A minibinder for an HTH AsnC-type domain-containing protein

The target is an archaeal HTH AsnC-type domain-containing protein, possibly a single domain of it. Its site combines strands bearing aromatic and aliphatic side chains with neighbouring helical segments rich in arginine.

Target sequence: MIAALQRDASLSYKQVAEKLGMNESTVRKRIVSLKRRRIIRRFTVDVDAEKLGIKTRAFLGVDAEPSRILDVGRQLAEMTECRFVFNVAGHHDFWAIVWAKDREALSGIIQRISAIEGVTSVNPSILAERLK

Starting minibinder, 65 residues: SLSPEQKLLQKYMSKASDAFLEAVKKGDVEGFKKFMEKMIEEYEGDYIDTLMDFFDELLAIFEAQ

Folding the sequences together gives this model.
Amino acid sequence: MIAALQRDASLSYKQVAEKLGMNESTVRKRIVSLKRRRIIRRFTVDVDAEKLGIKTRAFLGVDAEPSRILDVGRQLAEMTECRFVFNVAGHHDFWAIVWAKDREALSGIIQRISAIEGVTSVNPSILAERLK
Amino acid sequence: SLSPEQKLLQKYMSKASDAFLEAVKKGDVEGFKKFMEKMIEEYEGDYIDTLMDFFDELLAIFEAQ
């Protein structure tokens, strides 16, 4: 399946299915699945935190006053240190993934988030530190 | 407000976060990887690259534990 697609990138999913004697829908799902898995590996290789001097990563829960939720979310999303920020219902108001050069920098980022008007708590659920 | 596609992504990211926290408690990185693969195969929304990036970030945190 992959070899047939790589040999002729112009082939449609229908043409690949005919070459392999498979249903077009099955071929599409398998190719998409393989591309998704390859993209994960490529993205990890292409975005190397070590090259950026990042030694610490954190998964943070952020809580905010109900009247401030939208503005807090906007400010979090504007922070370049926040790799991912999304609003949830349940454990916290937001989950955030933060990259930091070291633990001191991480502490500073947490203080900055805590200082946002309406933020009531910042809970570092998981901390990951790369040791030399 | 979120579009239907953004809501679908948010639902999957929320499920991923719950599974991640549980897997870290158990030390079960292989179970989490299988969960990621299943969710990626199931997801048919517009933000597959974003979801895969999110899983990669979670996995990097997990593997550094």
């Amino acid at each position: 399946m992959i070899a047939a697609l790589q040999r002729d990138a112009s082939l449609s999913y229908k043409q690949v299915a005919e070459k392999l004697g498979m249903n077009e829908s099955t071929v599409r799902k398998r190719i998409v699945s393989l591309k998704r898995r390859r993209i994960i590996r490529r993205f990890t290789v292409d975005v190397d935190a070590e090259k950026l001097g990042i030694k610490t990563r954190a998964f943070l829960g952020v809580d905010a006053e109900p009247s401030r939720i939208l503005d807090v979310g906007r400010q979090l999303a504007e922070m370049t240190e926040c790799r991912f920020v999304f609003n949830v219902a349940g454990h916290h108001d937001f989950w955030a993934i933060v990259w930091a050069k070291d633990r001191e920098a991480l502490s500073g980022i947490i203080q900055r988030i805590s200082a946002i008007e309406g933020v009531t708590s910042v809970n570092p659920s998981i901390l990951a530190e790369r040791l030399k | 407000s979120l579009s239907p596609e953004q809501k679908l992504l948010q639902k999957y990211m929320s499920k991923a976060s719950d599974a991640f926290l549980e897997a870290v408690k158990k030390g079960d990185v292989e179970g989490f990887k299988k969960f990621m693969e299943k969710m990626i195969e199931e997801y048919e929304g517009d933000y597959i690259d974003t979801l895969m990036d999110f899983f990669d970030e979670l996995l990097a945190i997990f593997e550094a534990q």

Structures and binding outcomes here are all computed, not measured. Each candidate is made from the running best and compared with it, beginning with the starting design. Changes are always to the binder, and target residues are marked as such.

1. Is the D56E, E57A candidate's predicted binding stronger or weaker? Prediction: Much weaker. D56 has no steady contact, but E57 forms a salt bridge with target R83, hydrogen-bonds to target W99 and lies against target F84, I97 and W99. The candidate cannot be placed reliably, plausibly because alanine lacks both the carboxylate and the reach.

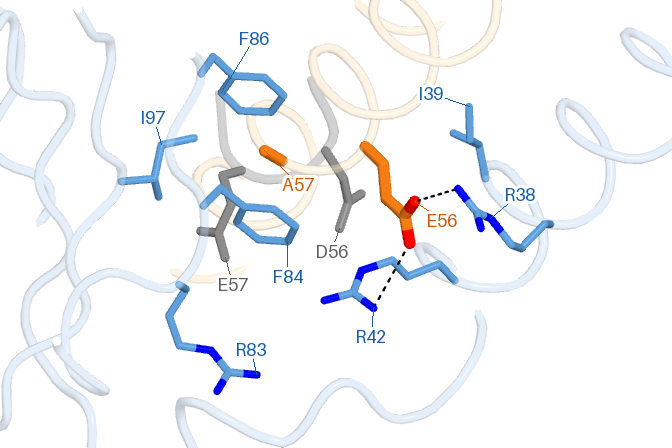
D56E and E57A near target R83, F84 and I97, with old side chains gray, new ones orange and target residues blue. The close-ups each come from a single predicted structure, whose polar contacts are dashed; the text follows the consensus of the predictions, so the two can differ.

2. What do M13F, M52L and F54K do to predicted affinity? Prediction: They lower it sharply. M13 and F54 share target F84 and F86, F54 also meets target I97, and M52 rests on target R37. No dependable pose emerges. Putting lysine's charge on a hydrophobic patch is the likeliest cause.

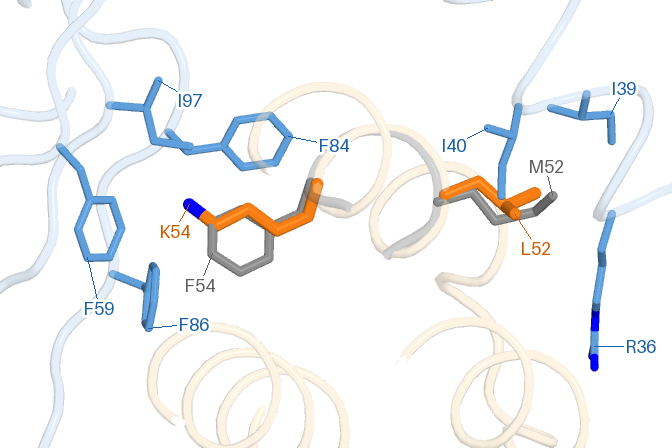
M52L and F54K with target R36, F84, F86 and I97.

3. How would you characterise the modelled outcome of S17L, Y43W, D56T and A64K? Prediction: Greatly impaired binding. S17 grazes target F59, F86 and W95, A64 grazes target A128 and E129, and the others have no steady partner. The binder's placement becomes uncertain. Larger side chains at 17 and 64 may crowd the interface.

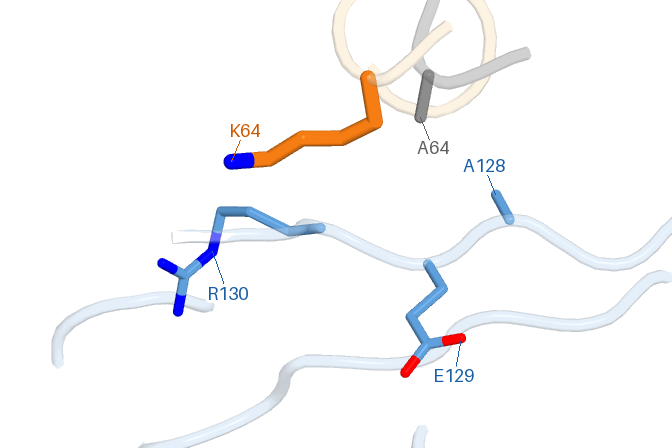
A64K with target A128, E129 and R130.

4. Is the I40Q, D56Y, E57I, A60E candidate expected to gain or lose affinity? Prediction: It loses a great deal. I40 and D56 make no lasting contact, and A60 only brushes target R57. No trustworthy complex results, perhaps because isoleucine cannot reproduce E57's polar bonds to target R83 and W99.

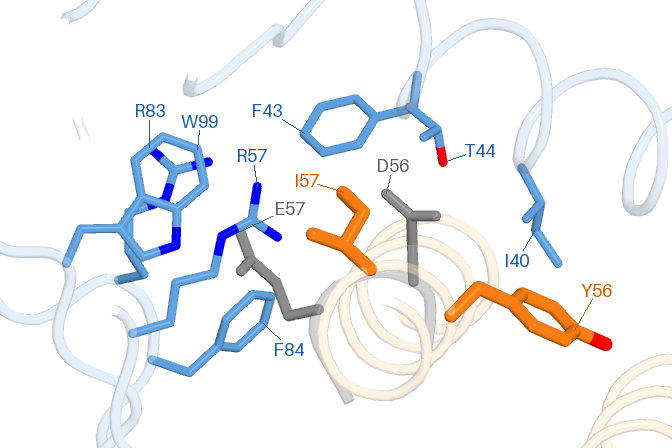
E57I and D56Y with target R57, R83, F84 and W99.

5. By your best estimate, do E37Q, Y43I and E57K strengthen, weaken or preserve binding? Prediction: They weaken it greatly, by this estimate. Of the original residues, only E57 steadily engages the target. The candidate finds no settled position, and a reversed charge beside target R83 is a reasonable suspect.

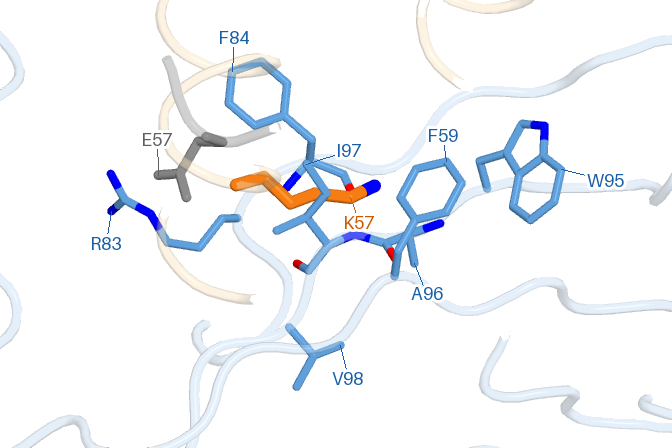
E57K with target R83, F84 and I97.

6. Which word fits predicted binding after Q10N, F20T and I61V: stronger or weaker? Prediction: Weaker. N10 loses glutamine's hydrogen bond to the backbone of target N87. T20 gives up target F59 and V61 gives up target A128, though both keep target I126. The binder shifts, separating L21 from target F59 and D53 from target F84, and breaking E57's hydrogen bond to target W99. The shorter side chains apparently cover too little.

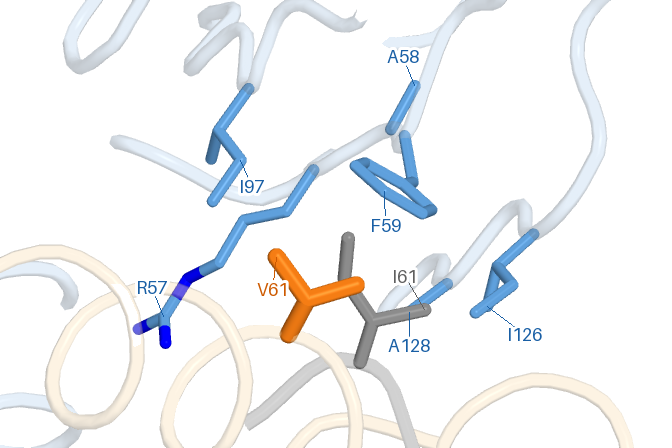
I61V with target R57, I126 and A128.

7. Can you tell me what S17Y and F54W do to computed affinity? Prediction: They lower it steeply. F54 nestles against target F84, F86 and I97, while S17 skims the target's aromatic rings. No reliable pose remains. Both replacements are aromatic, so bulk seems a likelier problem than chemistry.

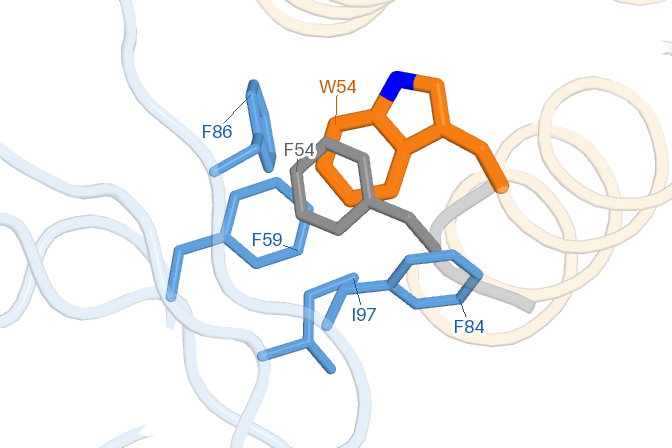
F54W with target F59, F84, F86 and I97.

8. What binding outcome is expected from M13F, D53E and I61M? Prediction: Improved binding. M61 keeps isoleucine's contacts with target R57, I126 and A128 and adds target A58, F59 and I97, suggesting that a long, flexible chain fits better here. F13 retains target F84 and F86, while E53 eases off target F84.

As the binder moves, D49 forms a salt bridge with target K35, M52 leans on that lysine, and A64 meets target A128. F20 leaves target F59, L58 leaves target I97, and E57 loses its bridge to target R83. This candidate becomes the running best.

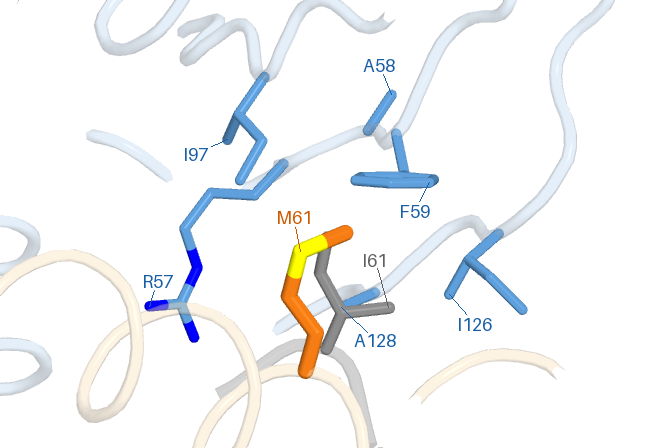
I61M with target R57, A58, F59, I97, I126 and A128.

9. Does the E41R, A60G, M61I, E63M candidate gain or lose predicted affinity? Prediction: It loses affinity. I61 holds only target I126 and A128, M63 forfeits a salt bridge with target R42, and R41 brings positive charge close to target R36. Glycine may also loosen the helix. Renewed contacts of F20 with target F59, E53 with target F84 and E57 with target R83 apparently cannot compensate.

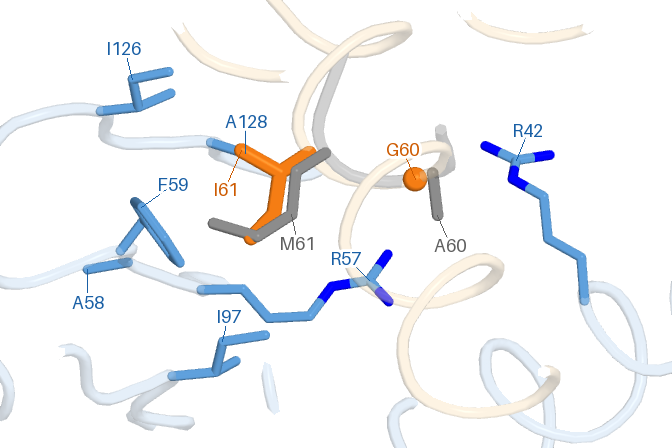
M61I and A60G with target R42, R57, F59, I97 and I126.

10. Would you estimate that F20I, L21A and E37F strengthen, weaken or preserve binding? Prediction: They weaken it severely, by this estimate. In the running best, L21 covers target F59, W95 and I126, F20 touches target I126, and E37 pairs with target R36. The pose is now uncertain, plausibly because hydrophobic cover and a salt bridge go together.

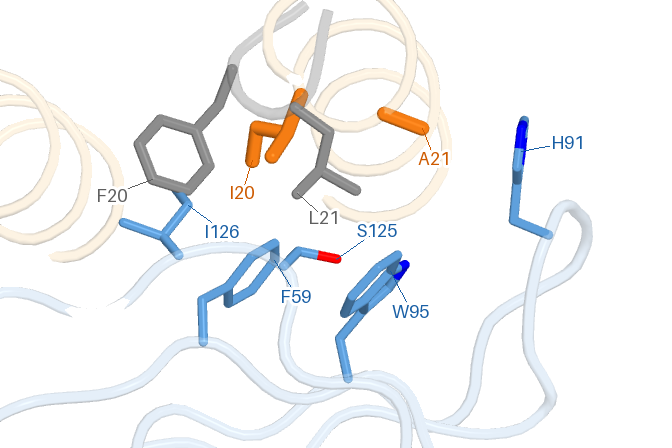
L21A and F20I with target F59, W95 and I126.

11. With M52E and A60I, is modelled binding stronger or weaker? Prediction: Stronger. Isoleucine settles against target R57, which alanine merely brushed. E52 gives up methionine's contact with target K35 and just grazes target R36, while a shift breaks D49's bridge to target K35. Packing along the arginine's hydrocarbon stem may outweigh these losses. Both changes join the running best.

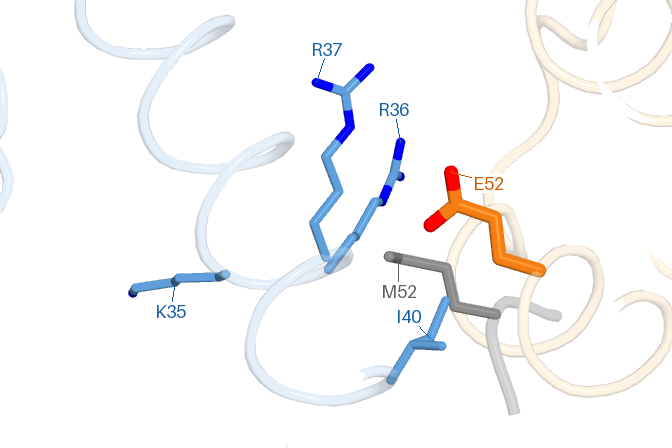
M52E with target K35, R36, R37 and I40.

12. What do E52L, E57K and Q65F do to expected affinity? Prediction: They lower it greatly. E52 contributes little contact, but Q65 hydrogen-bonds to the backbone of target L127, and E57 now pairs with target R57 while bonding to target W99. The candidate has no convincing placement. Lysine would face a like charge, and phenylalanine's side chain cannot replace glutamine's bond.

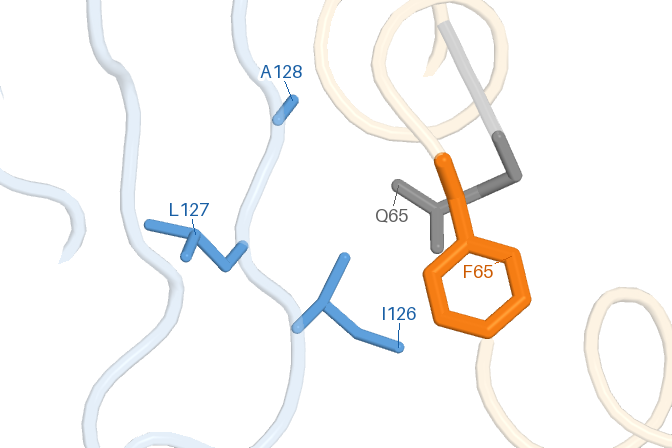
Q65F with target I126, L127 and A128.

13. How would you describe predicted binding after E52Y and D56N? Prediction: About unchanged. Where glutamate hardly touched, Y52 lies along target K35 and R36 and hydrogen-bonds to their backbones and that of target V32. N56 brushes target R42. In the shifted pose, E41 and D49 bridge to target R36 and K35 respectively, but V24 leaves target I126 and E57 trades target I97 for F84. Gains and losses may cancel, and neither change is kept.

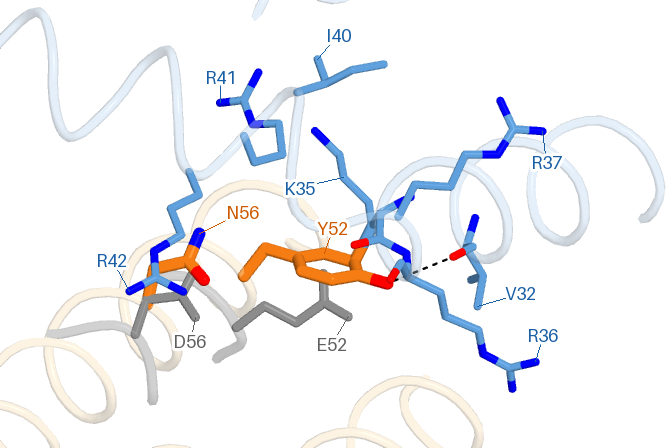
E52Y and D56N with target V32, K35, R36 and R42.

14. Against the running best, does the Q10F, I48D candidate gain or lose computed affinity? Prediction: It loses heavily. F10 touches target F86 just as glutamine does, and position 48 has no steady target contact in either form. The contacts do not explain this result, though aspartate might disturb the binder's own fold.

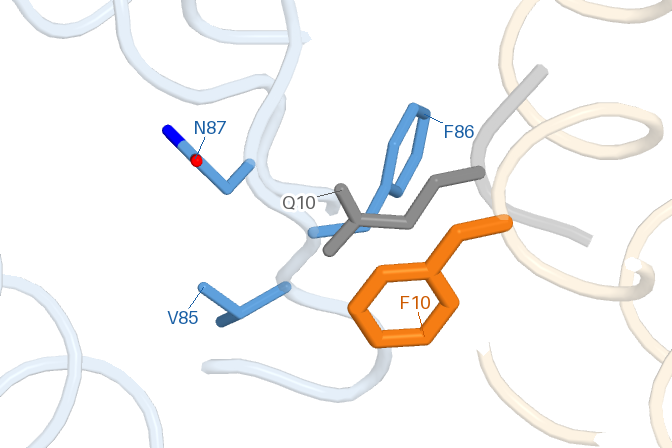
Q10F with target V85, F86 and N87.

15. What is your estimate for V24E, E57D and L58Y: is binding strengthened, weakened or preserved? Prediction: Greatly weakened, by this estimate. V24 rests on target I126, L58 rests on target F59, and E57 bonds to target R57 and W99. No clear pose survives. Aspartate keeps the charge but may fall short, while the other changes bring charge or bulk to hydrophobic contacts.

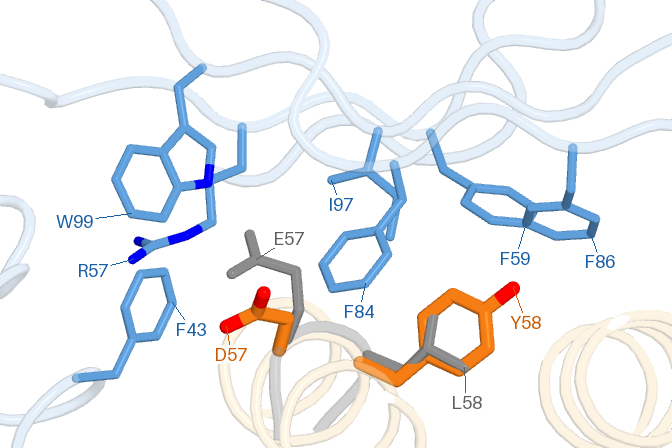
E57D and L58Y with target R57, F59, I97 and W99.

16. Stronger or weaker: which describes the expected binding of the E52N, E57V, Q65G candidate? Prediction: Far weaker. Valine cannot make E57's bonds to target R57 and W99, and glycine removes the glutamine that bonds to the backbone of target L127. These losses may be why the binder cannot be positioned with confidence.

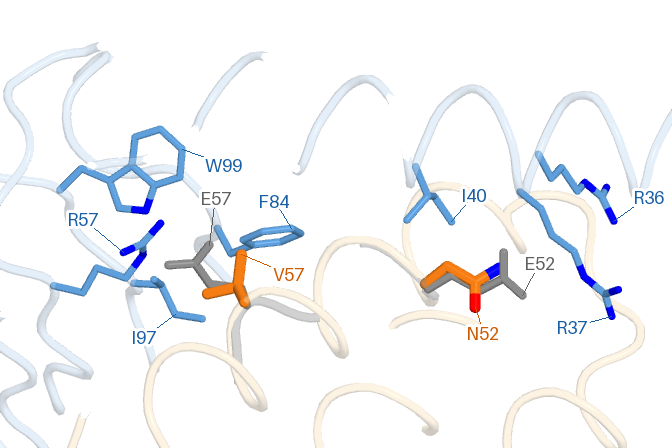
E57V and E52N with target R36, R57, I97 and W99.

17. What happens to predicted affinity with M36K, M39E and F62L? Prediction: It rises. None of these positions steadily contacts the target before or after. The binder shifts, and E57 packs against target F84 in place of target I97. The contacts offer no clear explanation, so the effect may be indirect, through the arrangement of the helices. All three changes are carried forward.

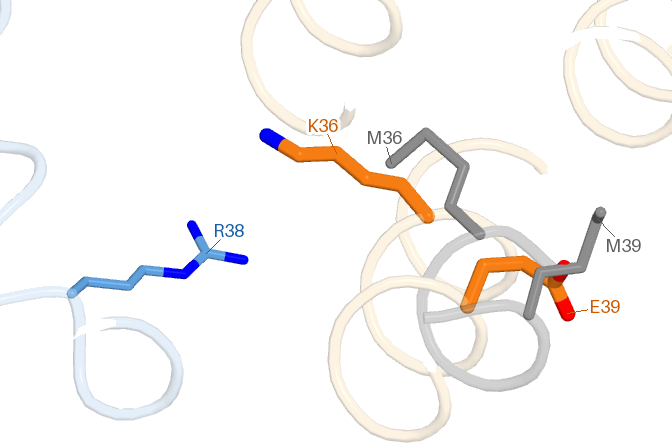
M36K and M39E with target R38.

18. Can you characterise the computed outcome of E52Y, F54L and M61I? Prediction: Impaired binding. E52 by now forms a salt bridge with target R41, which tyrosine exchanges for contact with target K35. L54 loses target I97, and I61 loses target A58, F59 and I97. Elsewhere, S17 gains target F86 and L58 gains target I97, but L21 leaves target I126. Thinner packing over the strands and the missing bridge may both contribute.

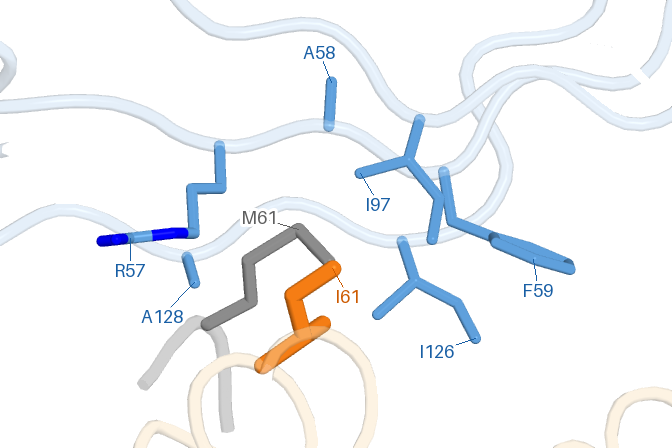
M61I with target R57, A58, F59, I97 and A128.

19. Is the K7R, Q10N, K34A, E37D candidate predicted to gain or lose affinity? Prediction: It gains affinity. D37 forms a salt bridge with target R38, where the running best's glutamate has no steady partner. Positions 7 and 34 stay clear of the target, and position 10 still only skims target F86 and N87. Elsewhere, D49 pairs with target R41, E53 meets target V45, and D56 hydrogen-bonds to the backbone of target R42. Closer engagement of this basic stretch probably helps, and all four changes are kept.

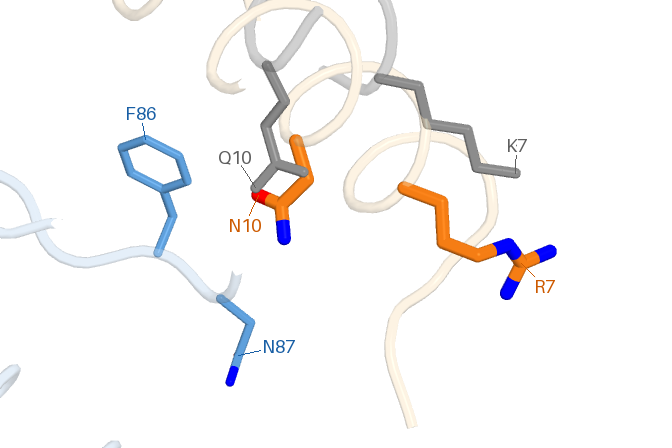
Q10N and K7R with target F86 and N87.

Candidate 19 is the overall best, combining the changes from candidates 8, 11, 17 and 19. Its interface is modelled with confidence, and its predicted binding is far better than the starting design's.

Final sequence: SLSPEQRLLNKYFSKASDAFLEAVKKGDVEGFKAFKDKEIEEYEGDYIDTLEEFFDELLIMLEAQ

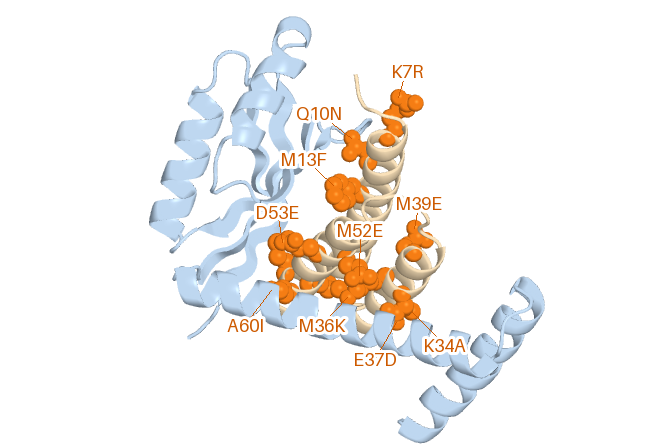
The whole final complex, with the target pale blue, the binder pale orange and side chains that differ from the start as orange spheres.

What, then, does this target want? Every candidate carries several changes, so the lessons for single positions are inferences. Over the strands, the predictions favor well-fitted hydrophobic side chains: phenylalanines at binder positions 13 and 54 against target F84 and F86, and F20, L21, V24 and L58 over the patch formed by target F59, W95 and I126. At binder position 61 they favor methionine, which reaches further than isoleucine or valine.

They also favor glutamate at binder position 57, bonding to target W99 and a nearby target arginine. Every candidate that replaces it fares far worse, even with aspartate. Along the basic helical stretch they favor acids, with binder D37 facing target R38, binder D49 facing target R37 and R41, binder E52 facing target R41, and binder E63 facing target R42.

The predictions argue against enlarging binder S17, shrinking F20 or L21, altering the size or charge of F54, and placing charge on the hydrophobic patch. They also counsel care with positions such as binder I48, which may matter without touching the target.